# What Does a HEPN Domain-Containing Protein Ask of a Minibinder?

The target is a HEPN domain-containing protein from Bacteria.

Target sequence: MGHHVFPQRPRRRHQNSVTSSEEAQALLAGAKKRLDYARSNHESEMYGPATSLAYYAVFYAAQAVIAHHRQSAKTHRGVQNLFWQLAVEGSDFPPETARIISTLETHRLKVDYTALIEVTKEDAAEAIHQAETFVKEVTAWFQRHRPT

Starting binder, the first template: MTPEERELFRQMLEQARDEAEELRERIAHLPPEEQEAIIAYRMGNLMLMYAYDLADLRRRQRQ

Predicted starting complex, target first:
Amino acid sequence: MGHHVFPQRPRRRHQNSVTSSEEAQALLAGAKKRLDYARSNHESEMYGPATSLAYYAVFYAAQAVIAHHRQSAKTHRGVQNLFWQLAVEGSDFPPETARIISTLETHRLKVDYTALIEVTKEDAAEAIHQAETFVKEVTAWFQRHRPT
Amino acid sequence: MTPEERELFRQMLEQARDEAEELRERIAHLPPEEQEAIIAYRMGNLMLMYAYDLADLRRRQRQ
């Protein structure tokens, strides 16, 4: 019964390269859609949902960078840690902008924990602004690091 | 349900499982009633995203 499971050798051929680029692009597009959803919810005065959607925009954009490096993370904490390692420590993503991930995750947890407390228009607008800043920087990061 | 819609639904279910698992660990210290409310709220947000993604997918397929 004591199977020692070695990591499967990743497929490094054309399929892996195309899949990671396609996945990264899809994740970044998904992030931008979540910004659109968040702004639409804010316009409809649905501030709790708008704040949640702003966080998911950041989450998807961070995952795009992770997928670009042919990695993945299952949890929100895992995404935050791996993004920092790859984008900040391993590249030129601004640390102050990277901290938006943890800032918005903390806001989401507060909203989750106190979900019965009304999210204000200003809280939602700030979350959207921070998410816009993060997604813009991820977009710029991809432009600086375009694959061939 | 189209193959694309089925895949979107599968991805939503996988995300919901992963998020619920992580969230339960973070809130395990709270009373059970509060845990249930927090999980339900998070699942509701995921369903909202799925509904928007589904509507977007169907709109694109009409083009």

Every structure and every outcome below is computed by a model, not measured in an experiment.

## The first helix beside His76 and Arg108

Problem: The first variant carries E19Q and L23A on the binder's first helix and Y41H on its second. In the template, Glu19 hydrogen-bonds to and packs against the target's Tyr56 and His76, and forms a salt bridge with its Arg108. Leu23 grazes the target's Leu109, while Tyr41 packs on its Val111 and Asp112. Can the interface absorb all three replacements?

Solution: The trio is predicted to be very harmful, and the template stays. The model finds no dependable placement for this variant, so there are no new contacts to read. Gln19 has no charge to pair with Arg108, which may contribute, but the three effects cannot be separated.

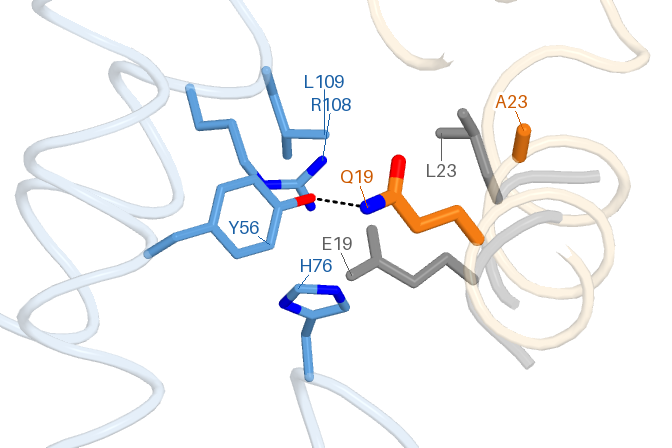
Close-up of E19Q and L23A, with old side chains gray, new ones orange and the target's Tyr56, His76, Arg108 and Leu109 blue. Throughout, dashed lines are the polar contacts of just the one model drawn; a bond that most other predictions lack is treated as absent in the text.

Problem: Now take E19D, E21P and E22M, all on the first helix. Glu19 has the contacts just described. Glu21 forms a salt bridge with the target's Lys74. Glu22 packs on Thr75 and His76, hydrogen-bonds to the backbone of His76 and Arg77, and sits close to the like-charged Glu105. What do a shorter acid, a proline and a methionine do here?

Solution: Predicted affinity decreases sharply, and the template is kept. Again the binder has no reliable modelled position. Proline tends to disrupt helices and methionine cannot replace a carboxylate's charge, so either could plausibly hurt; the variant does not say which does.

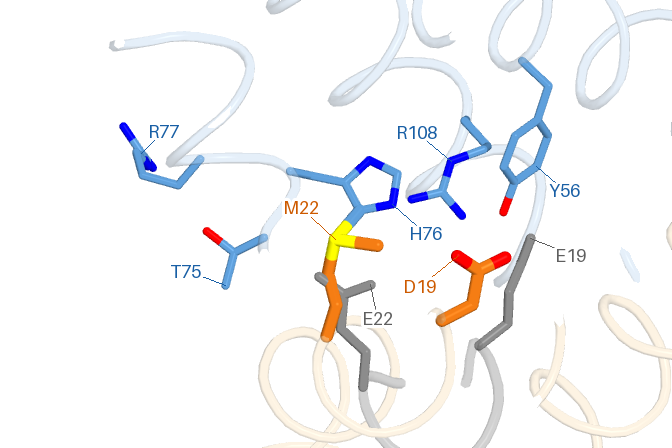
Close-up of E19D and E22M, with the target's Tyr56, Thr75, His76, Arg77 and Arg108.

Problem: E22Q stands alone. Glutamine is nearly the same size as glutamate and still polar, but neutral. Glu22 reaches the backbone of the target's His76 and Arg77, yet lies near its Glu105. Does losing the charge relieve a repulsion or remove something useful?

Solution: This single replacement is predicted to diminish binding greatly, so the template does not change. The model no longer places the binder with confidence. Since size barely changes, the likely inference is that the negative charge itself matters beside His76 and Arg77, more than any repulsion from Glu105.

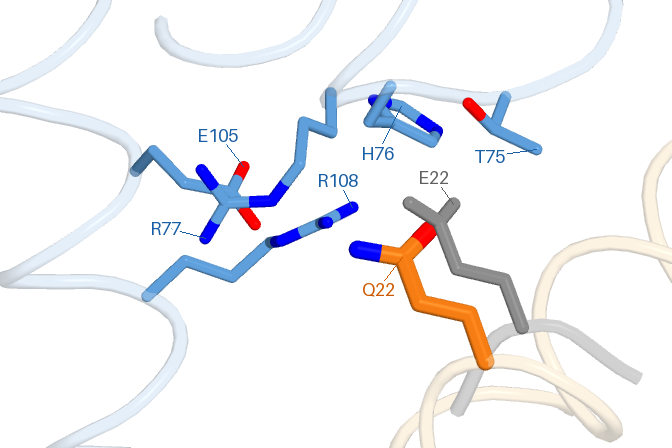
Close-up of E22Q, with the target's Thr75, His76, Arg77, Glu105 and Arg108.

## The second helix, from Leu109 to Tyr37

Problem: Move to the second helix for I38H, R42N and A55R. Ile38 packs on the target's Asp112 and Tyr113. Arg42 forms a salt bridge with Asp112 but also crowds the like-charged Arg108. Ala55 has no steady contact. Is this exchange worthwhile?

Solution: Yes: the trio is predicted to be helpful, and it becomes the new template. His38 now packs on Leu109, while Asn42 and Arg55 only brush Arg108 and Tyr37. The binder's placement shifts. Glu19 loses its salt bridge with Arg108, and the binder's Asp56 trades one with Lys33 for a hydrogen bond to Tyr37. Removing a positive charge beside Arg108 may help, though the gain belongs to the group.

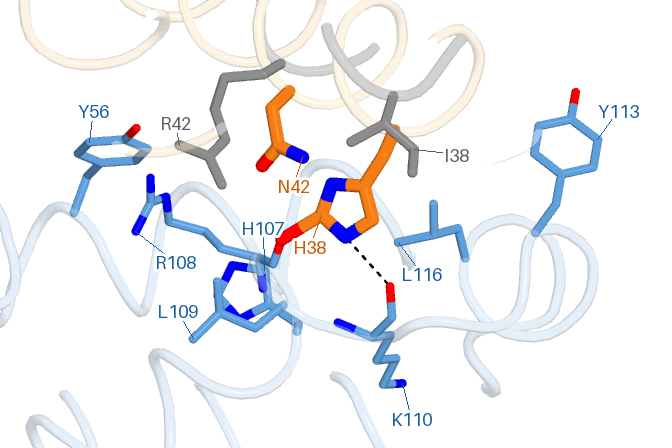
Close-up of I38H and R42N, with the target's Tyr56, His107, Arg108, Leu109, Lys110, Tyr113 and Leu116.

Problem: R59K sits near the end of the second helix, where Arg59 has no steady contact with the target. Does swapping one positive side chain for another matter?

Solution: The replacement is predicted to be harmless, with affinity about unchanged, and the template is retained. Lys59 also lacks a steady contact, although the modelled placement shifts. Keeping the charge at a position off the interface probably explains the small effect.

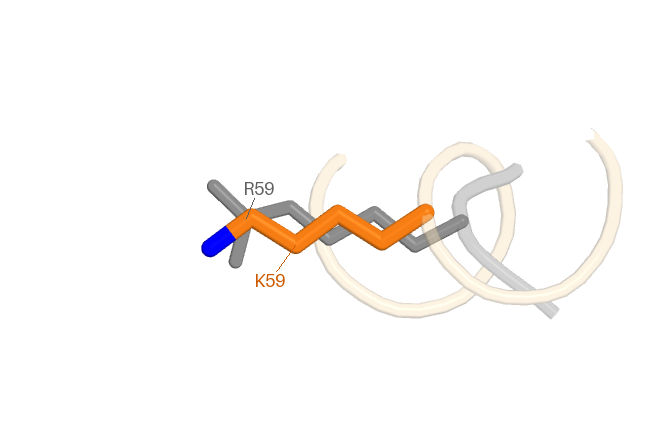
Close-up of R59K, with no target residue close enough to be drawn.

## Both helices around Tyr56

Problem: Consider E14D, Q15H and E19M on the first helix. Glu14 lightly touches the target's Pro7, and Gln15 lightly touches Tyr56, Phe59 and Tyr60. Glu19 hydrogen-bonds to and packs on Tyr56 and His76. Would an aromatic ring and a greasy side chain suit this tyrosine-rich patch better?

Solution: The modelled interaction gets weaker, and the template remains. Asp14 has no steady contact, His15 has only a light one with Tyr56, and Met19 merely skims Tyr56 and Arg108. Elsewhere, the binder's Tyr52 gains packing on Asn41, and its Arg26 no longer sits near Arg108. Methionine cannot make glutamate's hydrogen bonds, a likely part of the loss.

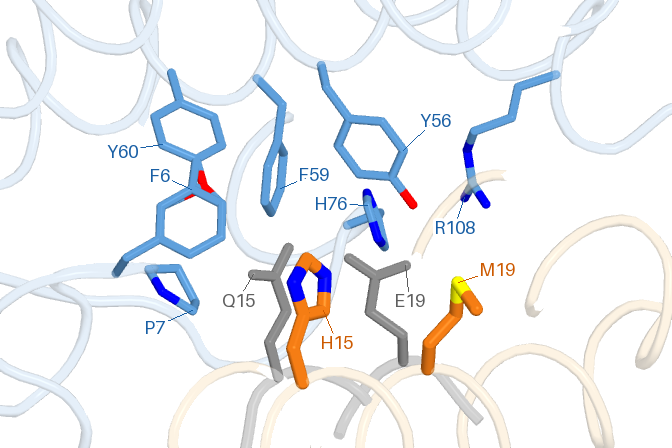
Close-up of Q15H and E19M, with the target's Phe6, Pro7, Tyr56, Phe59, Tyr60, His76 and Arg108.

Problem: The next variant combines E14G, Y41H and Y52P. Glu14 just touches the target's Pro7; Tyr41 now packs on Leu116; Tyr52 packs on Tyr37 and hydrogen-bonds to Asn41. What follows from a glycine in one helix and a proline in the other?

Solution: The set is predicted to be harmful, and the template holds. Yet several contacts appear. His41 hydrogen-bonds to the backbone of Arg108 and Lys110 and packs on Lys110 and Val111; Pro52 packs on Lys33, Arg34 and Tyr37. As the placement shifts, Glu19 regains its Arg108 salt bridge but loses Tyr56, Asn45 gains contacts with Tyr56 and the backbone of Arg108, and Met49 leaves Arg34. Glycine and proline both disfavor helices, a possible cost that contacts do not show.

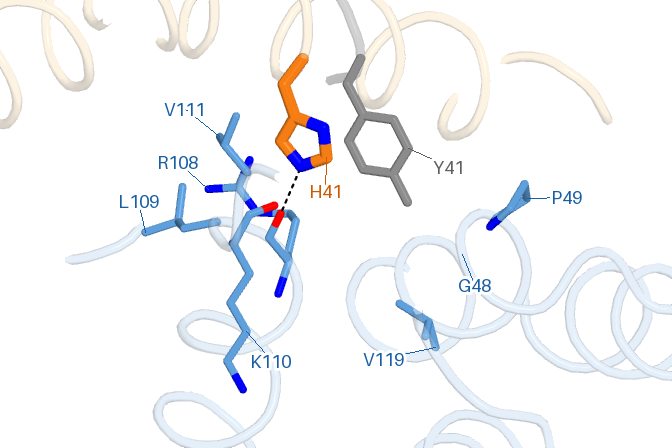
Close-up of Y41H, with the target's Gly48, Pro49, Arg108, Leu109, Lys110, Val111 and Val119.

Problem: E19D, E21Q and M49V come together. Glu19 serves the target's Tyr56 and His76, Glu21 now has no steady contact, and Met49, midway along the second helix, packs on Arg34, Leu53 and Tyr56. Can smaller side chains still fill the space?

Solution: Predicted affinity decreases by a large margin, leaving the template in place. Asp19 keeps a hydrogen bond to His76 but loses Tyr56. Val49 packs only on Tyr56, and Gln21 still makes no steady contact. Asn42 gains packing on Arg108. The shorter side chains at 19 and 49 probably reach less of the target, though their shares are unknown.

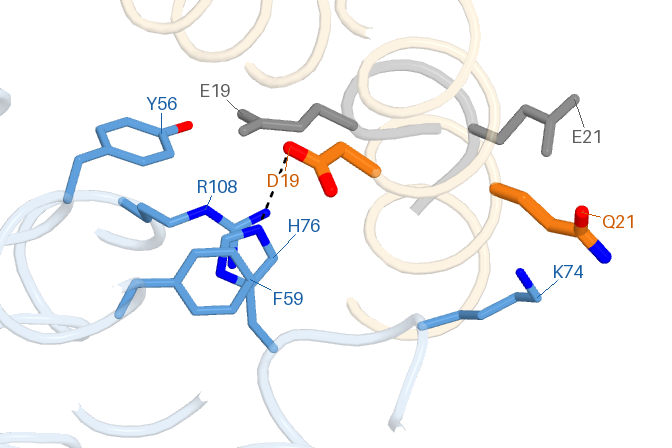
Close-up of E19D and E21Q, with the target's Tyr56, Phe59, Lys74, His76 and Arg108.

Problem: What if the interface becomes more hydrophobic, through E22Y, M49I and Y52I? Glu22 holds the target's His76 and Arg77 by their backbone and packs on Thr75 and His76. Met49 covers Arg34, Leu53 and Tyr56, and Tyr52 contacts Tyr37 and Asn41.

Solution: The combination is predicted to be strongly harmful, and the template is unchanged. No trustworthy arrangement emerges to show the new contacts. Tyr22 lacks glutamate's negative charge and Ile52 cannot hydrogen-bond through its side chain, so lost polar contacts are a reasonable suspicion, not a proven cause.

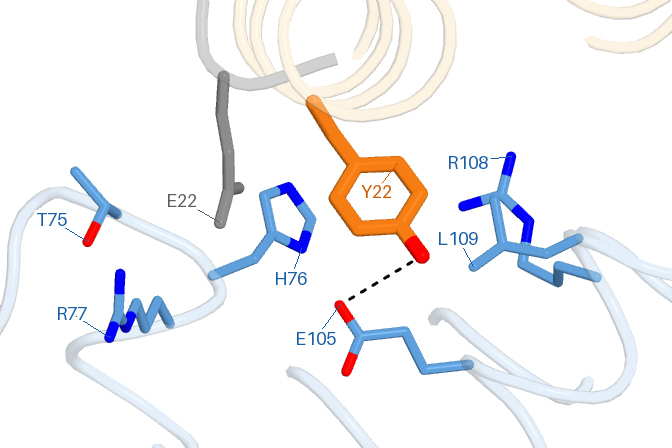
Close-up of E22Y, with the target's Thr75, His76, Arg77, Glu105, Arg108 and Leu109.

Problem: E22T, A37Y and Y50F also arrive as a set. Glu22 keeps its contacts with the target's Thr75, His76 and Arg77. Ala37, early in the second helix, grazes Tyr113, and Tyr50 grazes Tyr60. Could a new aromatic ring at 37 pay for the other changes?

Solution: It does not appear to: the set is predicted to diminish binding, and the template carries on. The binder's Tyr37 does pack on Tyr113, but Thr22 only brushes Thr75 and Phe50 has no steady contact. The placement shifts, Tyr52 gains packing on Asn41, and Arg26 moves away from Arg108. Losing the charged side chain at 22 is the likeliest cost.

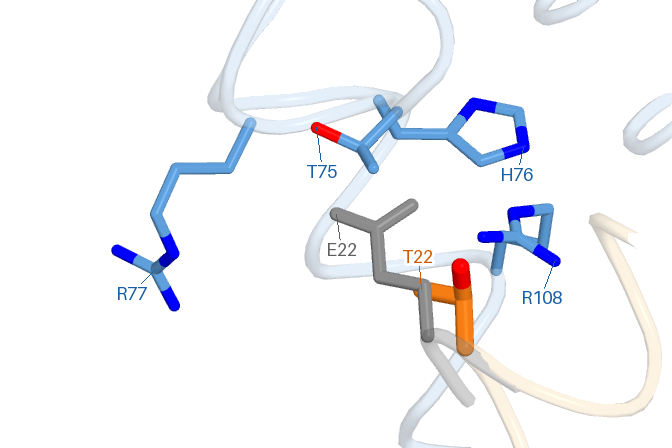
Close-up of E22T, with the target's Thr75, His76, Arg77 and Arg108.

## Charged positions along both helices

Problem: R26K lies toward the end of the first helix. Arg26 forms a salt bridge with the target's Glu105 and packs on Leu109, but sits near the positive Arg77 and Arg108. Does lysine do the same job?

Solution: Nearly so: the replacement is predicted to be harmless, and the template is not replaced. Lys26 keeps both the salt bridge and the packing on Leu109, and the close approach to Arg77 and Arg108 disappears. The retained positive charge plausibly accounts for the similar result.

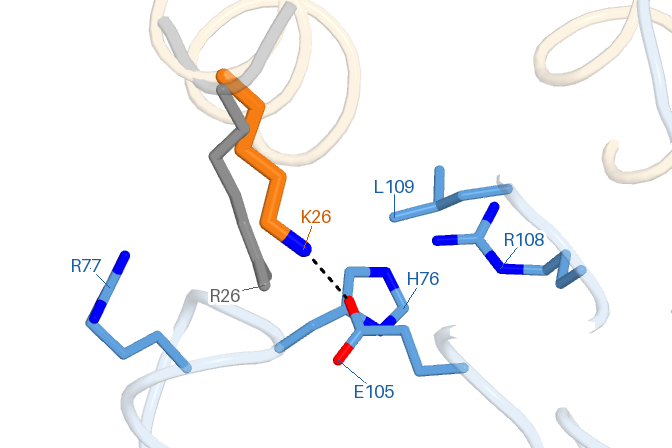
Close-up of R26K, with the target's His76, Arg77, Glu105, Arg108 and Leu109.

Problem: D53K reverses a charge on the second helix. Asp53 forms a salt bridge with the target's Arg34 and a hydrogen bond to its Tyr37. What does a positive side chain do there?

Solution: The modelled interaction gets far weaker, and the template survives. The model cannot settle the binder's position. Here one replacement carries the whole effect: lysine forfeits the salt bridge and would probably repel Arg34.

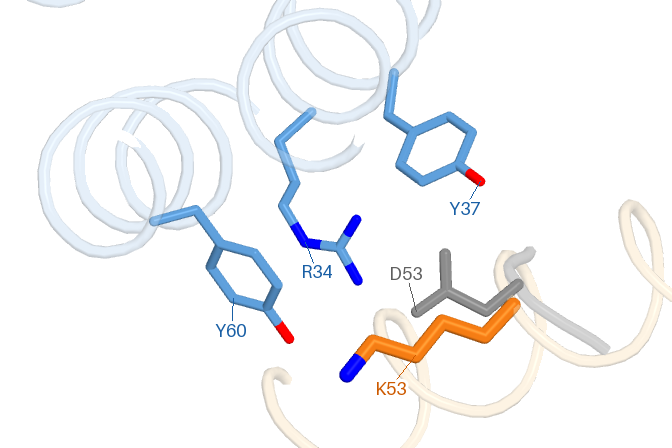
Close-up of D53K, with the variant laid onto the earlier design's pose and the target's Arg34, Tyr37 and Tyr60.

Problem: Next come E22H, N45V and M49E. Glu22 binds around the target's His76, Asn45 packs on Ser52, and Met49 packs on Arg34, Leu53 and Tyr56. Could a glutamate at 49 find a partner in Arg34?

Solution: Whatever Glu49 might offer, the trio is predicted to reduce binding severely, and the template persists. The prediction yields no firm placement, so no new pairing can be claimed. A charged side chain fits poorly against Leu53 and Tyr56, which may add to the loss of Glu22.

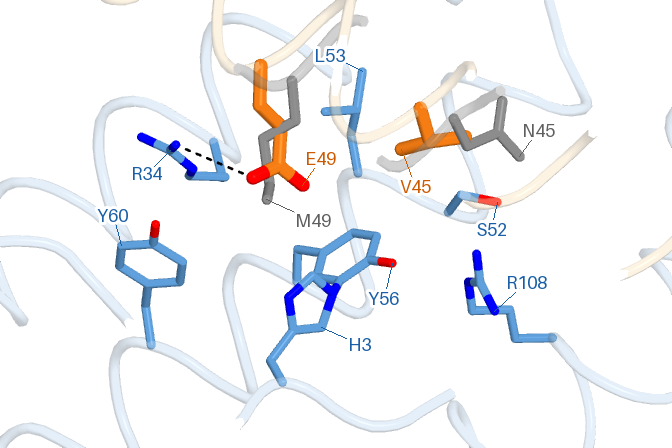
Close-up of N45V and M49E, with the target's His3, Arg34, Ser52, Leu53, Tyr56, Tyr60 and Arg108.

Problem: D56E lengthens an acid near the end of the second helix. Asp56 hydrogen-bonds to the target's Tyr37. Is the extra length useful?

Solution: Predicted affinity stays about level, and the template is kept. Glu56 packs on Tyr37 in place of the hydrogen bond, and the binder's Tyr52 gains packing on Asn41. The same charge and a contact with the same tyrosine may explain why little changes.

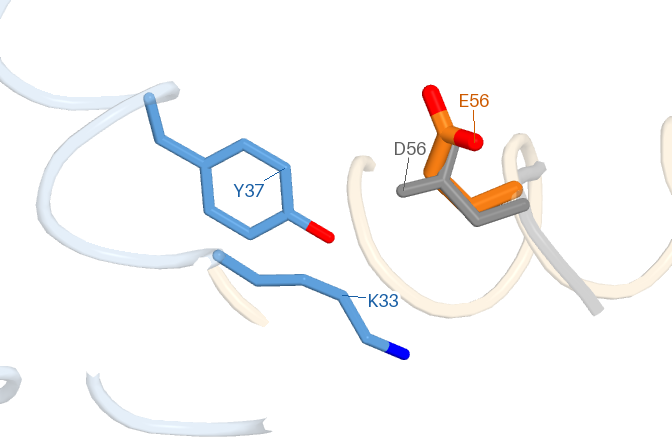
Close-up of D56E, with the target's Lys33 and Tyr37.

Problem: E21A, R26E and R62A alter three charged positions. Glu21 and Arg62 have no steady contact with the target. Arg26 pairs with Glu105, packs on Leu109 and lies near Arg77 and Arg108. Which neighbor matters more to position 26, the acid or the arginines?

Solution: The trio is predicted to boost binding and becomes the template. Glu26 forms a salt bridge with Arg108 and still packs on Leu109, though it now sits near the like-charged Glu105. Ala21 and Ala62 remain without steady contacts, and Tyr52 packs on Asn41. The new pairing with Arg108 is a plausible source of the gain, but R26E is never tested alone.

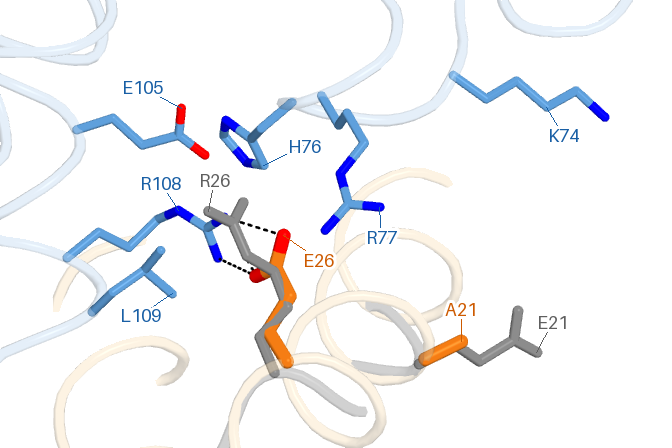
Close-up of E21A and R26E, with the target's Lys74, His76, Arg77, Glu105, Arg108 and Leu109.

## Positions facing away from the target

Problem: R59K returns, now on the updated template. Arg59 still has no steady contact with the target. Does the new background change the answer?

Solution: No real difference is predicted, and the template stands. Lys59 makes no steady contact either, though the placement shifts. As before, the preserved charge and the distance from the target fit a neutral result.

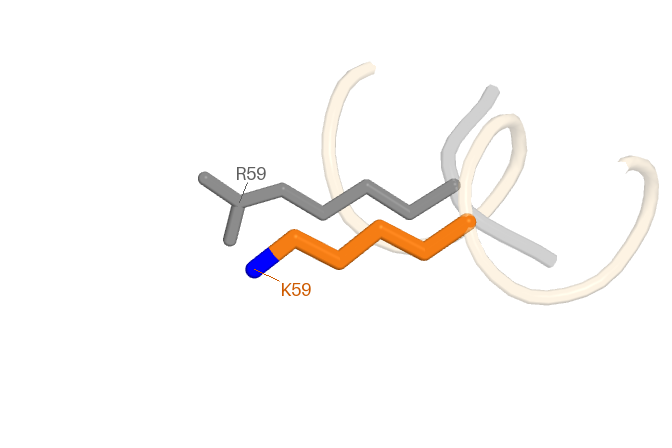
Close-up of R59K on the updated template, with no target residue close enough to be drawn.

Problem: L13D puts an acid on the first helix where Leu13 has no steady contact with the target. Can a position that touches nothing still matter?

Solution: Here it seems to: the replacement is predicted to be helpful, and the variant becomes the template. Asp13 has no steady contact either, so the contacts do not explain the gain. An acid may simply suit a water-facing position better than leucine.

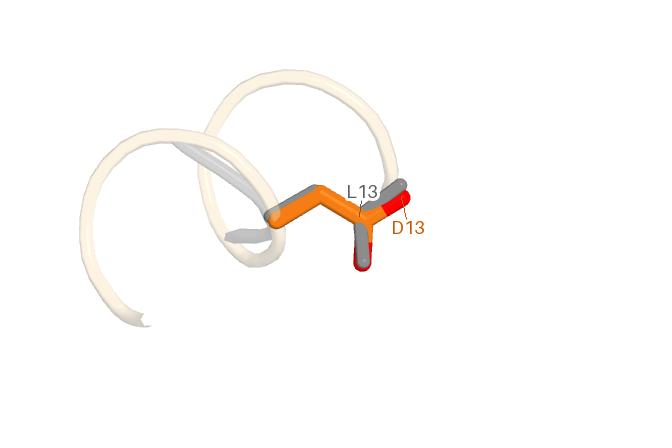
Close-up of L13D, with no target residue close enough to be drawn.

## Both helices, from His76 to Tyr113

Problem: E22Q, A37R and M49Q are tried together. Glu22 holds the target's His76 and Arg77, Ala37 packs on Tyr113, and Met49 packs on Arg34, Leu53, Tyr56 and Tyr60. Can polar side chains take over at all three?

Solution: Binding is predicted to fall steeply, and the template is left as it was. The model offers no convincing placement. E22Q was very harmful alone in the starting design, so it may well dominate here; Gln49 is also a more polar fit for a largely hydrophobic site.

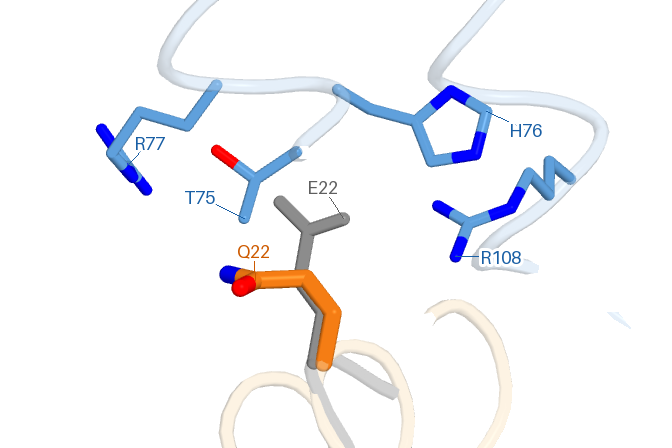
Close-up of E22Q, with the variant laid onto the earlier design's pose and the target's Thr75, His76, Arg77 and Arg108.

Problem: Last come L23F, A37R and N42D. Leu23 skims the target's Arg108 and Leu109, Ala37 packs on Tyr113, and Asn42 hydrogen-bonds to the backbone of Arg108. Do a larger ring and two new charges improve on that?

Solution: The modelled interaction gets weaker, so the template is final. Phe23 packs on Leu109 and Asp42 forms a salt bridge with Arg108, but Arg37 only grazes Tyr113, and Glu22 now lies near the like-charged Glu105. The lost hydrogen bond from Asn42 is one possible cost; the contacts alone do not settle it.

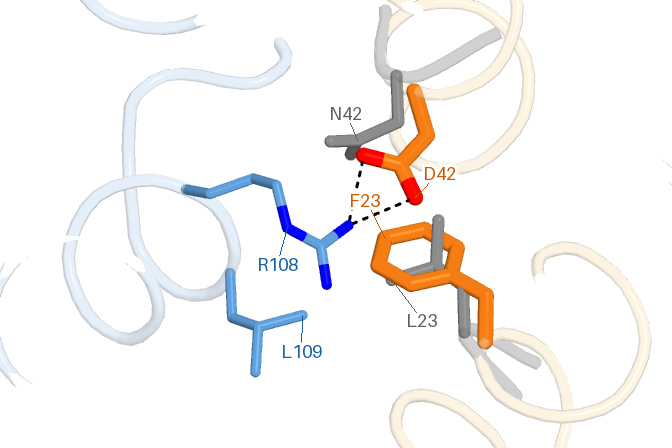
Close-up of L23F and N42D, with the target's Arg108 and Leu109.

## What this target wants from a binder

The best design overall is the L13D variant, which also carries E21A, R26E, I38H, R42N, A55R and R62A. Its predicted affinity is far above the starting design's.

Final binder: MTPEERELFRQMDEQARDEAAELREEIAHLPPEEQEAHIAYNMGNLMLMYAYDLRDLRRRQAQ

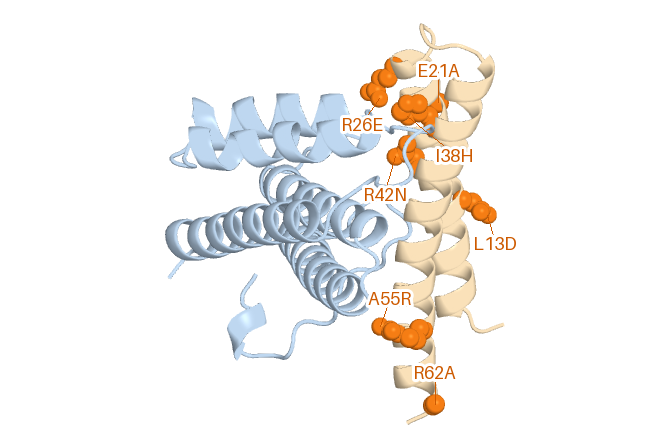
The whole final complex, with the target pale blue, the binder pale orange and the side chains that differ from the start shown as orange spheres.

On the first helix, the predictions favor glutamate at 22, facing the target's His76 and Arg77. Every alternative there accompanies a loss, and glutamine is very harmful alone. Glutamate at 19, near Tyr56 and His76, also looks worth keeping, though its replacements are only tested in groups. Position 26 tolerates either positive residue, while glutamate, facing Arg108, belongs to a favorable trio.

On the second helix, they favor an acid at 53 for Arg34 and Tyr37; lysine there is very harmful. Position 56 accepts either acid. A long, flexible, hydrophobic methionine at 49 suits Arg34, Leu53, Tyr56 and Tyr60, and Tyr52 suits Tyr37 and Asn41, but the evidence for both comes from combinations. So does the support for small, neutral Asn42 beside Arg108 and for His38 near Leu109.

The predictions advise against removing the charge at 22 or placing a positive one at 53. They also give reason for caution about proline or glycine within the helices, and about trading Met49 for a shorter or more polar side chain. Away from the target, position 59 accepts either basic residue, and the gain from Asp13 shows that contacts do not account for everything.